# Shaping a minibinder against an HxlR family regulator

The target, a bacterial HxlR family transcriptional regulator: MVVLDLLGRRTTLRILWELRGEPLTFRALQEACETNARLLNTRLAELKASGLVEHGEGGYCMTAEGRRLEAALQPLLGWAKQWAKRDPDGFDAADREQSGQER

The starting binder, 63 residues long: SSLEEAMKAMLGEMDMSEEEREEAERAFRDFLKSLSENGSNISPSIVSDILEELFDYLREASS

Co-folded model of the target and the binder:
């Protein structure tokens, strides 16, 4: 599962995340993704051309292929989240926590 | 070079052990393989955006 702290301003990943549930209108999606209309429109056009998103009654939603892509991303995003929790340089221990691994 | 080689170069910029690098490479390769096997007509731009966004996140976490 992708968490909100990883998503941030990663607009492509954020769009897929926000469309997991109910369809969203363009404005609702723009607000949820915290992005401007021009960037959102460009990303949605690319996602539609790739067959990952569609615009139908009620707004935008993922297609079956989009849901498969989102599922394929989850292990990779999970790995990225675990990596980010570590202190690869060892300096996150400015509090000098013993939560991480050494390399 | 190829997308896989670009991924390896980006991972090489990070301070990780050989074991961590191989784990990361496996995760990225599994993702790319899933895209290929699904037969999706995914724009290379979409794949590039996704990878760039992930590496931006990783770089932020390393700083």

The site is mostly helical. On the target, it includes a run of leucines and alanines from Leu69 to Ala84, two tryptophans, the stretch from Arg10 to Leu13, and a patch around Glu46. The binder meets it with its second and third helices and nearby loops.

Every structure and outcome here is inferred from a computed model of the interface, not measured. Each step is compared with the working design, the best so far.

## 1. Position 57

What does p.Tyr57Gln do to a binder residue that packs against target Leu6, Arg10, Ala80 and Ala84? The calculation disfavors it. Gln57 finds no lasting contact, probably because a slim, polar side chain cannot cover the surface that the ring did.

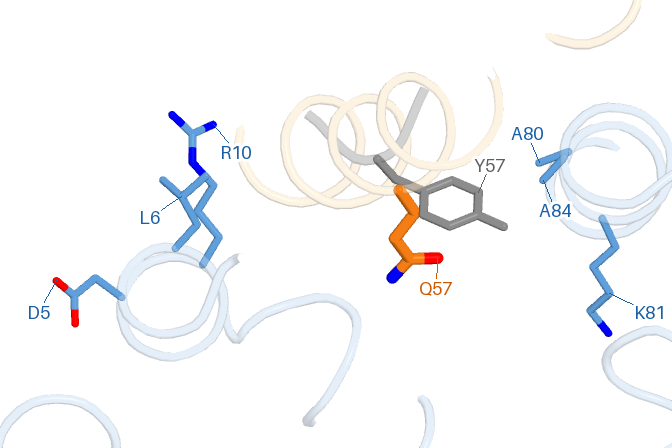
p.Tyr57Gln near target Leu6, Arg10, Ala80 and Ala84, with the old side chain gray, the new one orange and target residues blue. In every panel, a dashed line is a polar contact in that particular model; some don't hold up in repeat predictions, and the text doesn't count them.

## 2. Position 34

Binder Ser34 only grazes target Ala72, so how does p.Ser34Thr fare? Predicted binding is essentially unchanged, and serine stays. Threonine does pack against Ala72, but one extra methyl group seems to count for little.

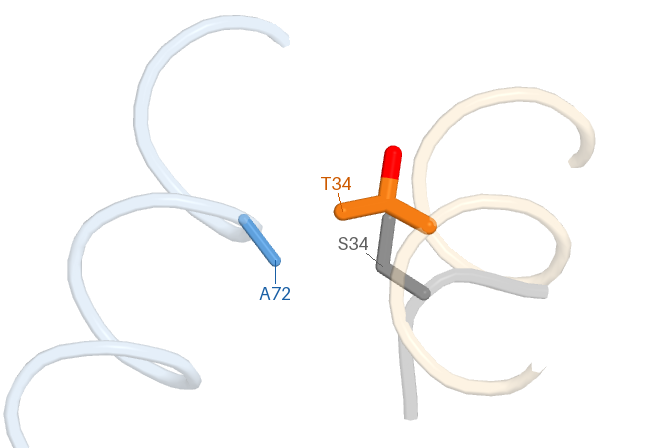
p.Ser34Thr beside target Ala72.

## 3. Positions 16 and 46

Binder Met16 rests on target Trp83, and binder Ile46 on target Glu46, Leu47 and Leu52. What follows from p.Met16Tyr with p.Ile46Asn? The pair underperforms badly in silico, leaving no reliable placement for the binder. Burying a polar amide against leucines could be costly, though the tyrosine may contribute too.

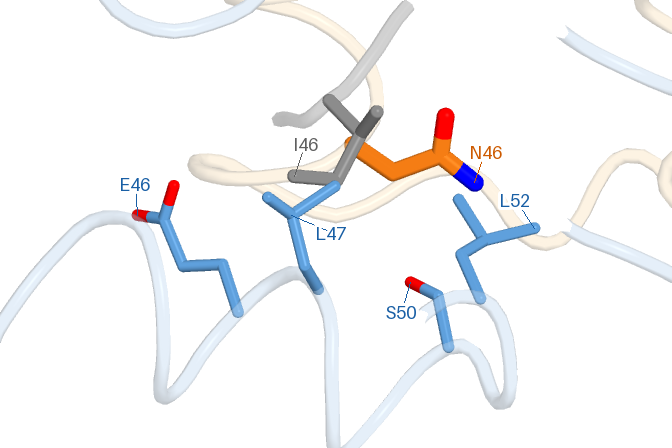
p.Ile46Asn, laid onto the earlier pose, near target Glu46, Leu47 and Leu52.

## 4. Position 28

What is the effect of p.Phe28Tyr, which adds a hydroxyl to a binder ring lying against target Leu76 and Trp79? Predicted binding is weaker. Tyr28 leaves Trp79 and only brushes Leu76, suggesting that the hydroxyl is awkward in this nonpolar spot. Elsewhere, binder Glu53 loses its hydrogen bond to the side chain of target Thr12.

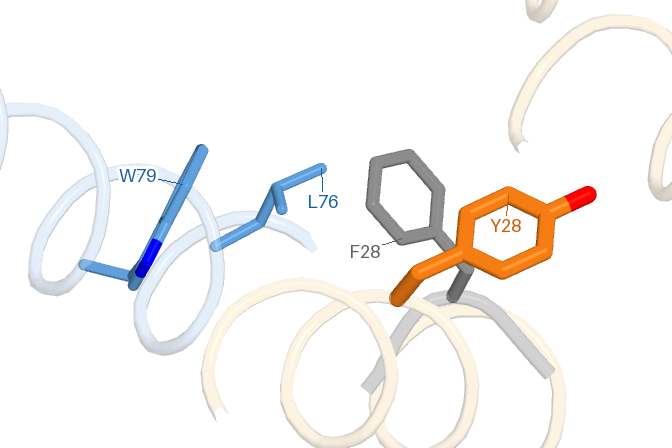
p.Phe28Tyr beside target Leu76 and Trp79.

## 5. Positions 41 and 42

In the binder's loop, Asn41 has no regular partner, while Ile42 touches target Leu52. How do p.Asn41Gly and p.Ile42Val compare? The calculation has no real preference, and neither is kept. Gly41 skims target Ser50 and Glu65, and Val42 skims target Leu52, Glu65 and Leu69. The interface appears to depend little on these side chains.

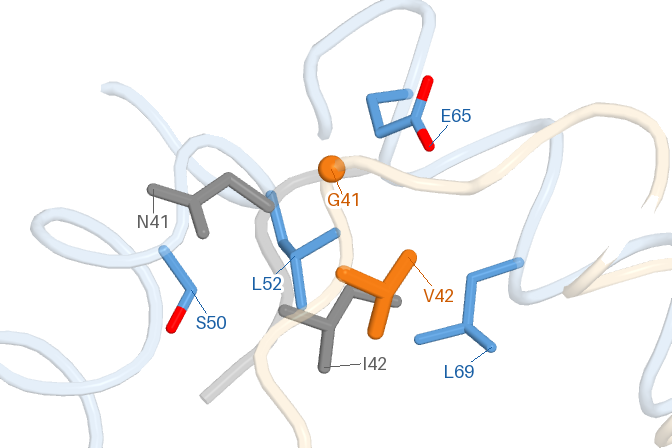
p.Asn41Gly and p.Ile42Val near target Ser50, Leu52, Glu65 and Leu69.

## 6. Position 49

Binder Asp49 sits close to target Glu46, another negative residue. What comes of p.Asp49Leu? It outperforms the starting binder in silico and joins the working design. Leu49 packs against target Arg43, and farther along, binder Asp56 gains a salt bridge to target Arg10. The substitution probably relieves charge repulsion while offering a nonpolar surface to the carbon chain of Arg43.

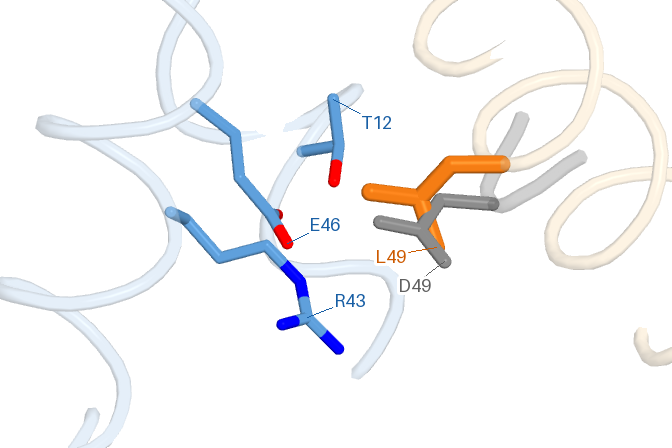
p.Asp49Leu near target Thr12, Arg43 and Glu46.

## 7. Positions 53 and 60

Binder Glu53 packs against target Arg10 and Thr12, and hydrogen-bonds to the Thr12 side chain and the backbone of Thr12 and Leu13. Binder Glu60 forms a salt bridge with target Arg10. Where do p.Glu53Thr and p.Glu60Trp lead? Predicted binding is far weaker, with no trustworthy bound arrangement. Threonine may be too short to reach the backbone, but the pair also removes two negative charges near Arg10.

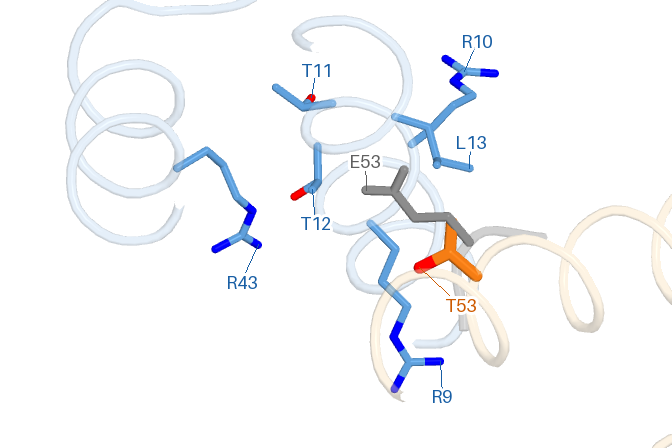
p.Glu53Thr near target Arg10, Thr11, Thr12 and Leu13.

## 8. Positions 20 and 53

What about p.Glu20Tyr with p.Glu53Arg, replacing the binder's salt bridge to target Arg86 and its hydrogen-bond partner for target Thr12 and Leu13? The calculation strongly disfavors the combination and cannot place the binder with confidence. Either lost interaction could be responsible.

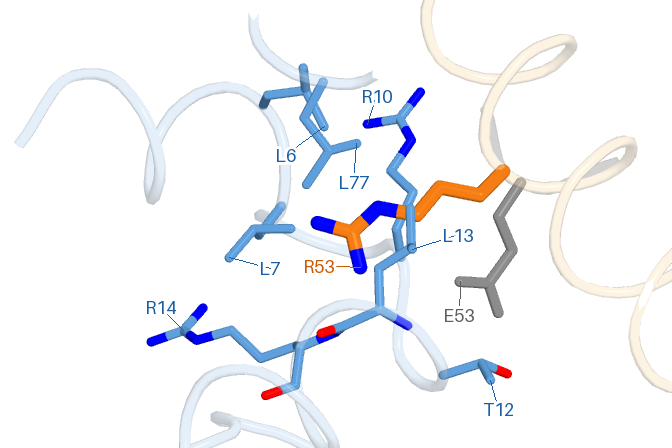
p.Glu53Arg, laid onto the earlier pose, near target Arg10, Thr12, Leu13 and Arg14.

## 9. Positions 28 and 56

Binder Phe28 lies against target Leu76 and Trp79, and binder Asp56 pairs with target Arg10. How does the design respond to p.Phe28Leu and p.Asp56Leu? It underperforms by a wide margin in silico. Leu28 makes only glancing contact with Leu76, as does Leu56 with Arg10. Losing aromatic packing and a salt bridge together is a plausible cause, though their shares cannot be separated.

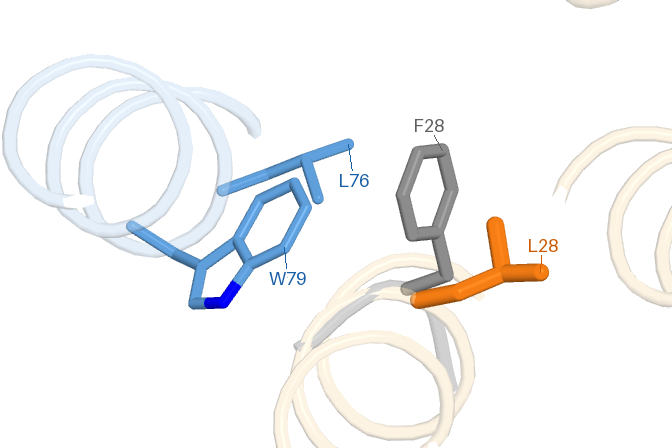
p.Phe28Leu beside target Leu76 and Trp79.

## 10. Position 42

In the working design, binder Ile42 touches target Leu52, Glu65 and Leu69. What does p.Ile42Val do alone? Predicted binding holds about level, so isoleucine remains. Val42 retains only Leu52, which suggests, in line with step 5, that the other two contacts add little.

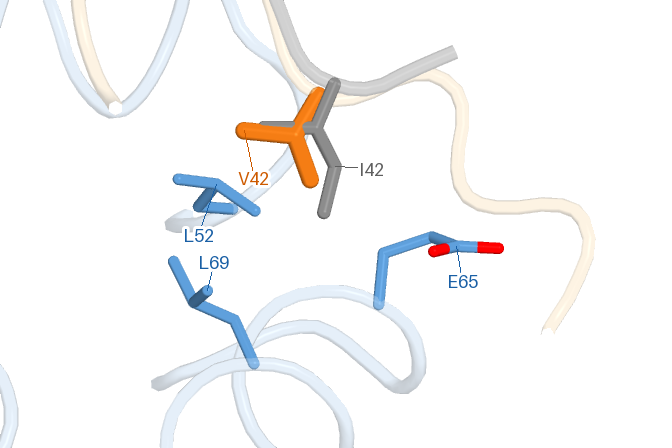
p.Ile42Val near target Leu52, Glu65 and Leu69.

## 11. Position 53

What happens when p.Glu53Arg alone replaces the binder glutamate bonded to target Thr12 and Leu13? It is heavily disfavored by the calculation, and no dependable complex emerges. This substitution is therefore enough to account for step 8. A carboxylate can accept hydrogen bonds from backbone NH groups, whereas arginine is a donor and would also bring positive charge toward target Arg10.

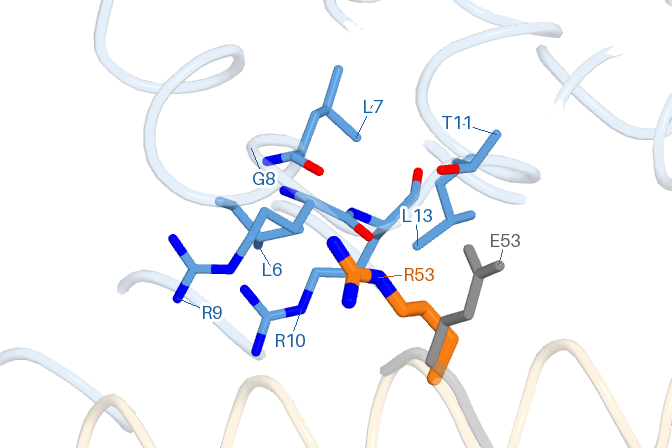
p.Glu53Arg, laid onto the earlier pose, near target Arg9, Arg10, Thr11 and Leu13.

## 12. Positions 34 and 54

Binder Ser34 lightly touches target Ala72, and binder Leu54 packs against target Leu76. What do p.Ser34Trp and p.Leu54Ile bring? Predicted binding is stronger, and both enter the working design.

Trp34 spreads across target Arg68, Leu69 and Ala72, while Ile54 reaches target Leu77 as well as Leu76. Binder Ser43 gains hydrogen bonds to target Ser50, although binder Leu35 and Ile46 give up some packing. Broader nonpolar coverage of the target helix is the likely benefit, but neither substitution can be credited alone.

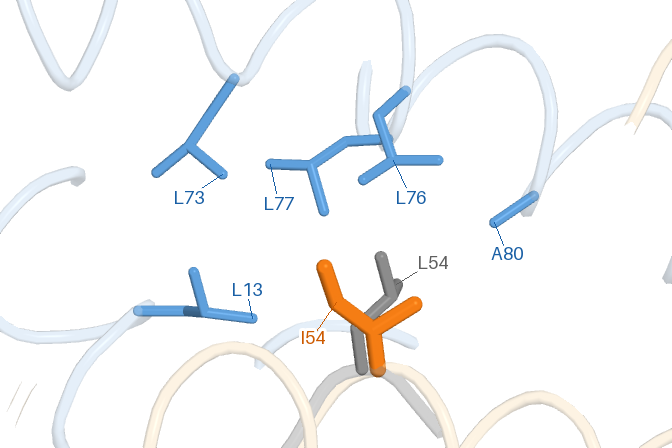
p.Leu54Ile among target Leu13, Leu73, Leu76, Leu77 and Ala80.

## 13. Positions 28 and 57

Binder Phe28 now touches target Leu76, and binder Tyr57 still covers target Leu6, Arg10, Ala80 and Ala84. How do p.Phe28Trp and p.Tyr57Arg perform? The calculation disfavors them sharply. Trp28 packs against target Leu76 and Trp79, but Arg57 loses the tyrosine's packing and sits near the like charge of Arg10. That makes arginine the likelier cause, without clearing the tryptophan.

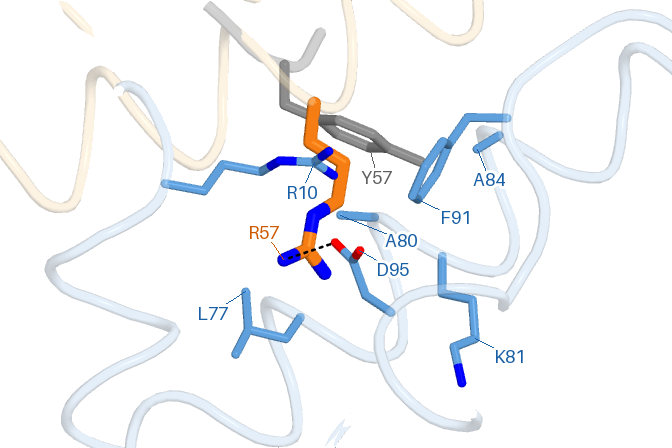
p.Tyr57Arg near target Arg10, Ala80, Lys81 and Ala84.

## 14. Positions 20 and 60

Here binder Glu20 rests on target Trp83, and binder Glu60 pairs with target Arg10. What if p.Glu20Asp and p.Glu60Asp shorten both acids? The variant roughly ties in silico and is not carried forward. Asp20 keeps Trp83 and forms a salt bridge with target Arg86, while Asp60 has no persistent contact. The gain and loss may cancel, or both bridges may be minor.

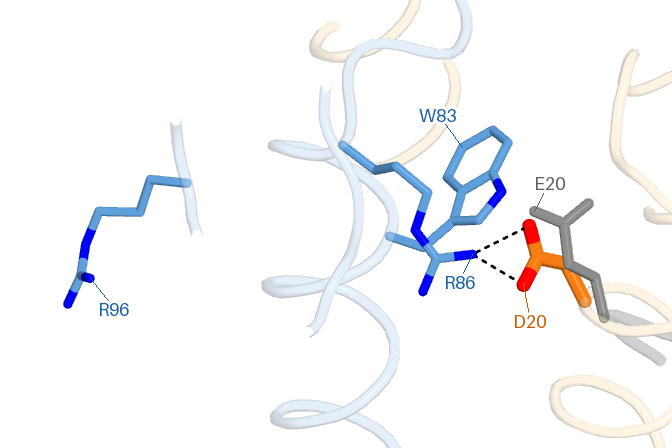
p.Glu20Asp near target Trp83 and Arg86.

## 15. Positions 53 and 54

Binder Glu53 hydrogen-bonds to the target backbone from Thr11 to Leu13, and binder Ile54 packs against target Leu76 and Leu77. What results from p.Glu53Val with p.Ile54Trp? Predicted binding is much weaker, and the binder's position becomes uncertain. Valine's side chain cannot form those hydrogen bonds, and tryptophan may also crowd the leucines.

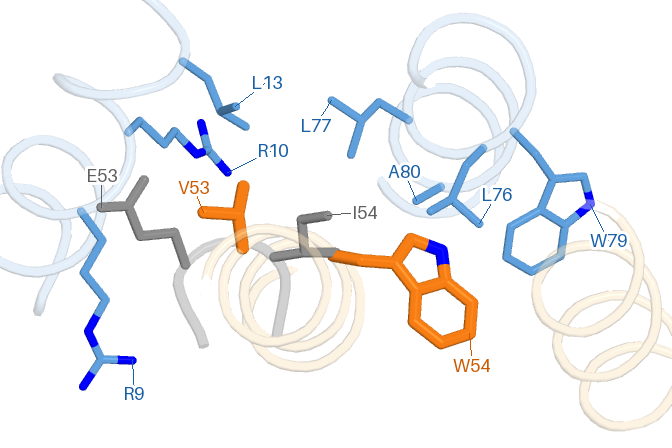
p.Glu53Val and p.Ile54Trp near target Arg10, Leu13, Leu76 and Leu77.

## 16. Positions 34 and 57

Binder Trp34 covers target Arg68, Leu69 and Ala72, while binder Tyr57 contacts target Leu6, Arg10, Ala80 and Ala84. How do p.Trp34Val and p.Tyr57Trp fare? Together they underperform markedly in silico. Val34 keeps only Ala72, and Trp57 holds Arg10 and Ala80 but trades Leu6 and Ala84 for target Lys81. Reduced coverage at 34, a poorer fit at 57, or both could explain this.

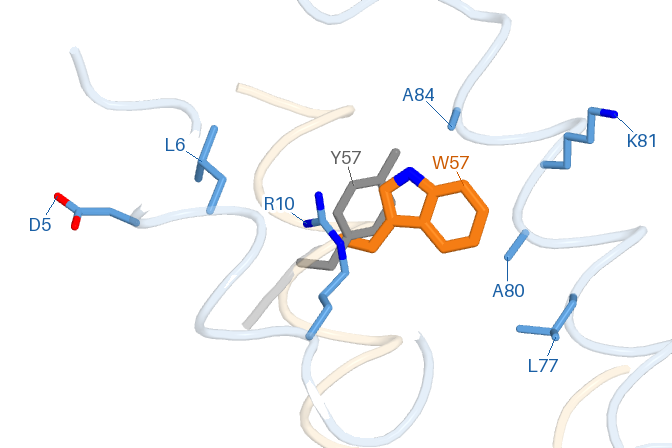
p.Tyr57Trp near target Leu6, Arg10, Ala80, Lys81 and Ala84.

## The resulting design

The best design comes from step 12 and carries p.Ser34Trp, p.Asp49Leu and p.Leu54Ile. It outperforms the starting binder in silico, with a confidently predicted interface.

Its sequence: SSLEEAMKAMLGEMDMSEEEREEAERAFRDFLKWLSENGSNISPSIVSLILEEIFDYLREASS

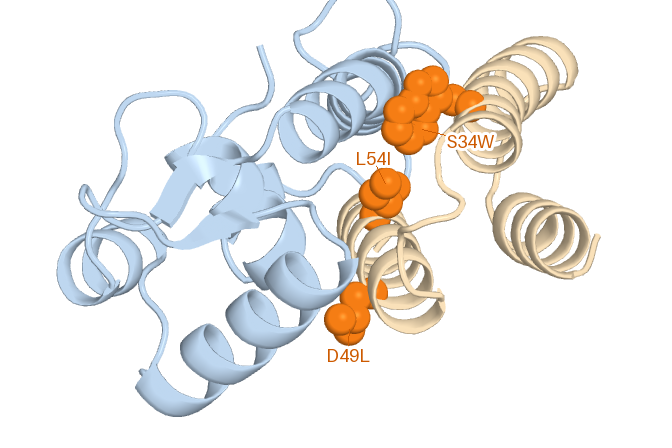
The whole final complex, with the target pale blue, the binder pale orange and side chains that differ from the start as orange spheres.

## What this target wants

The predictions favor a glutamate at binder position 53, hydrogen-bonded to the target backbone around Thr12. Every variant replacing it loses its reliable placement, although only arginine is tested alone. They also favor binder Tyr57 against target Leu6, Arg10, Ala80 and Ala84, and binder Phe28 against target Leu76.

Nonpolar side chains carry much of the remaining modelled interface. Leucine at binder position 49 is preferred to aspartate near target Arg43 and Glu46, and binder Trp34 and Ile54 are favored as a pair along the target helix. Binder Phe31, Ile50 and Leu58 also pack there but are never varied. The binder's loop positions 41 and 42 tolerate the smaller residues tried, and its acids at 20 and 60 tolerate being shortened together.

The predictions argue against an acid facing target Glu46, positive charge near target Arg10, and polar replacements for the binder's packed rings at 28 and 57.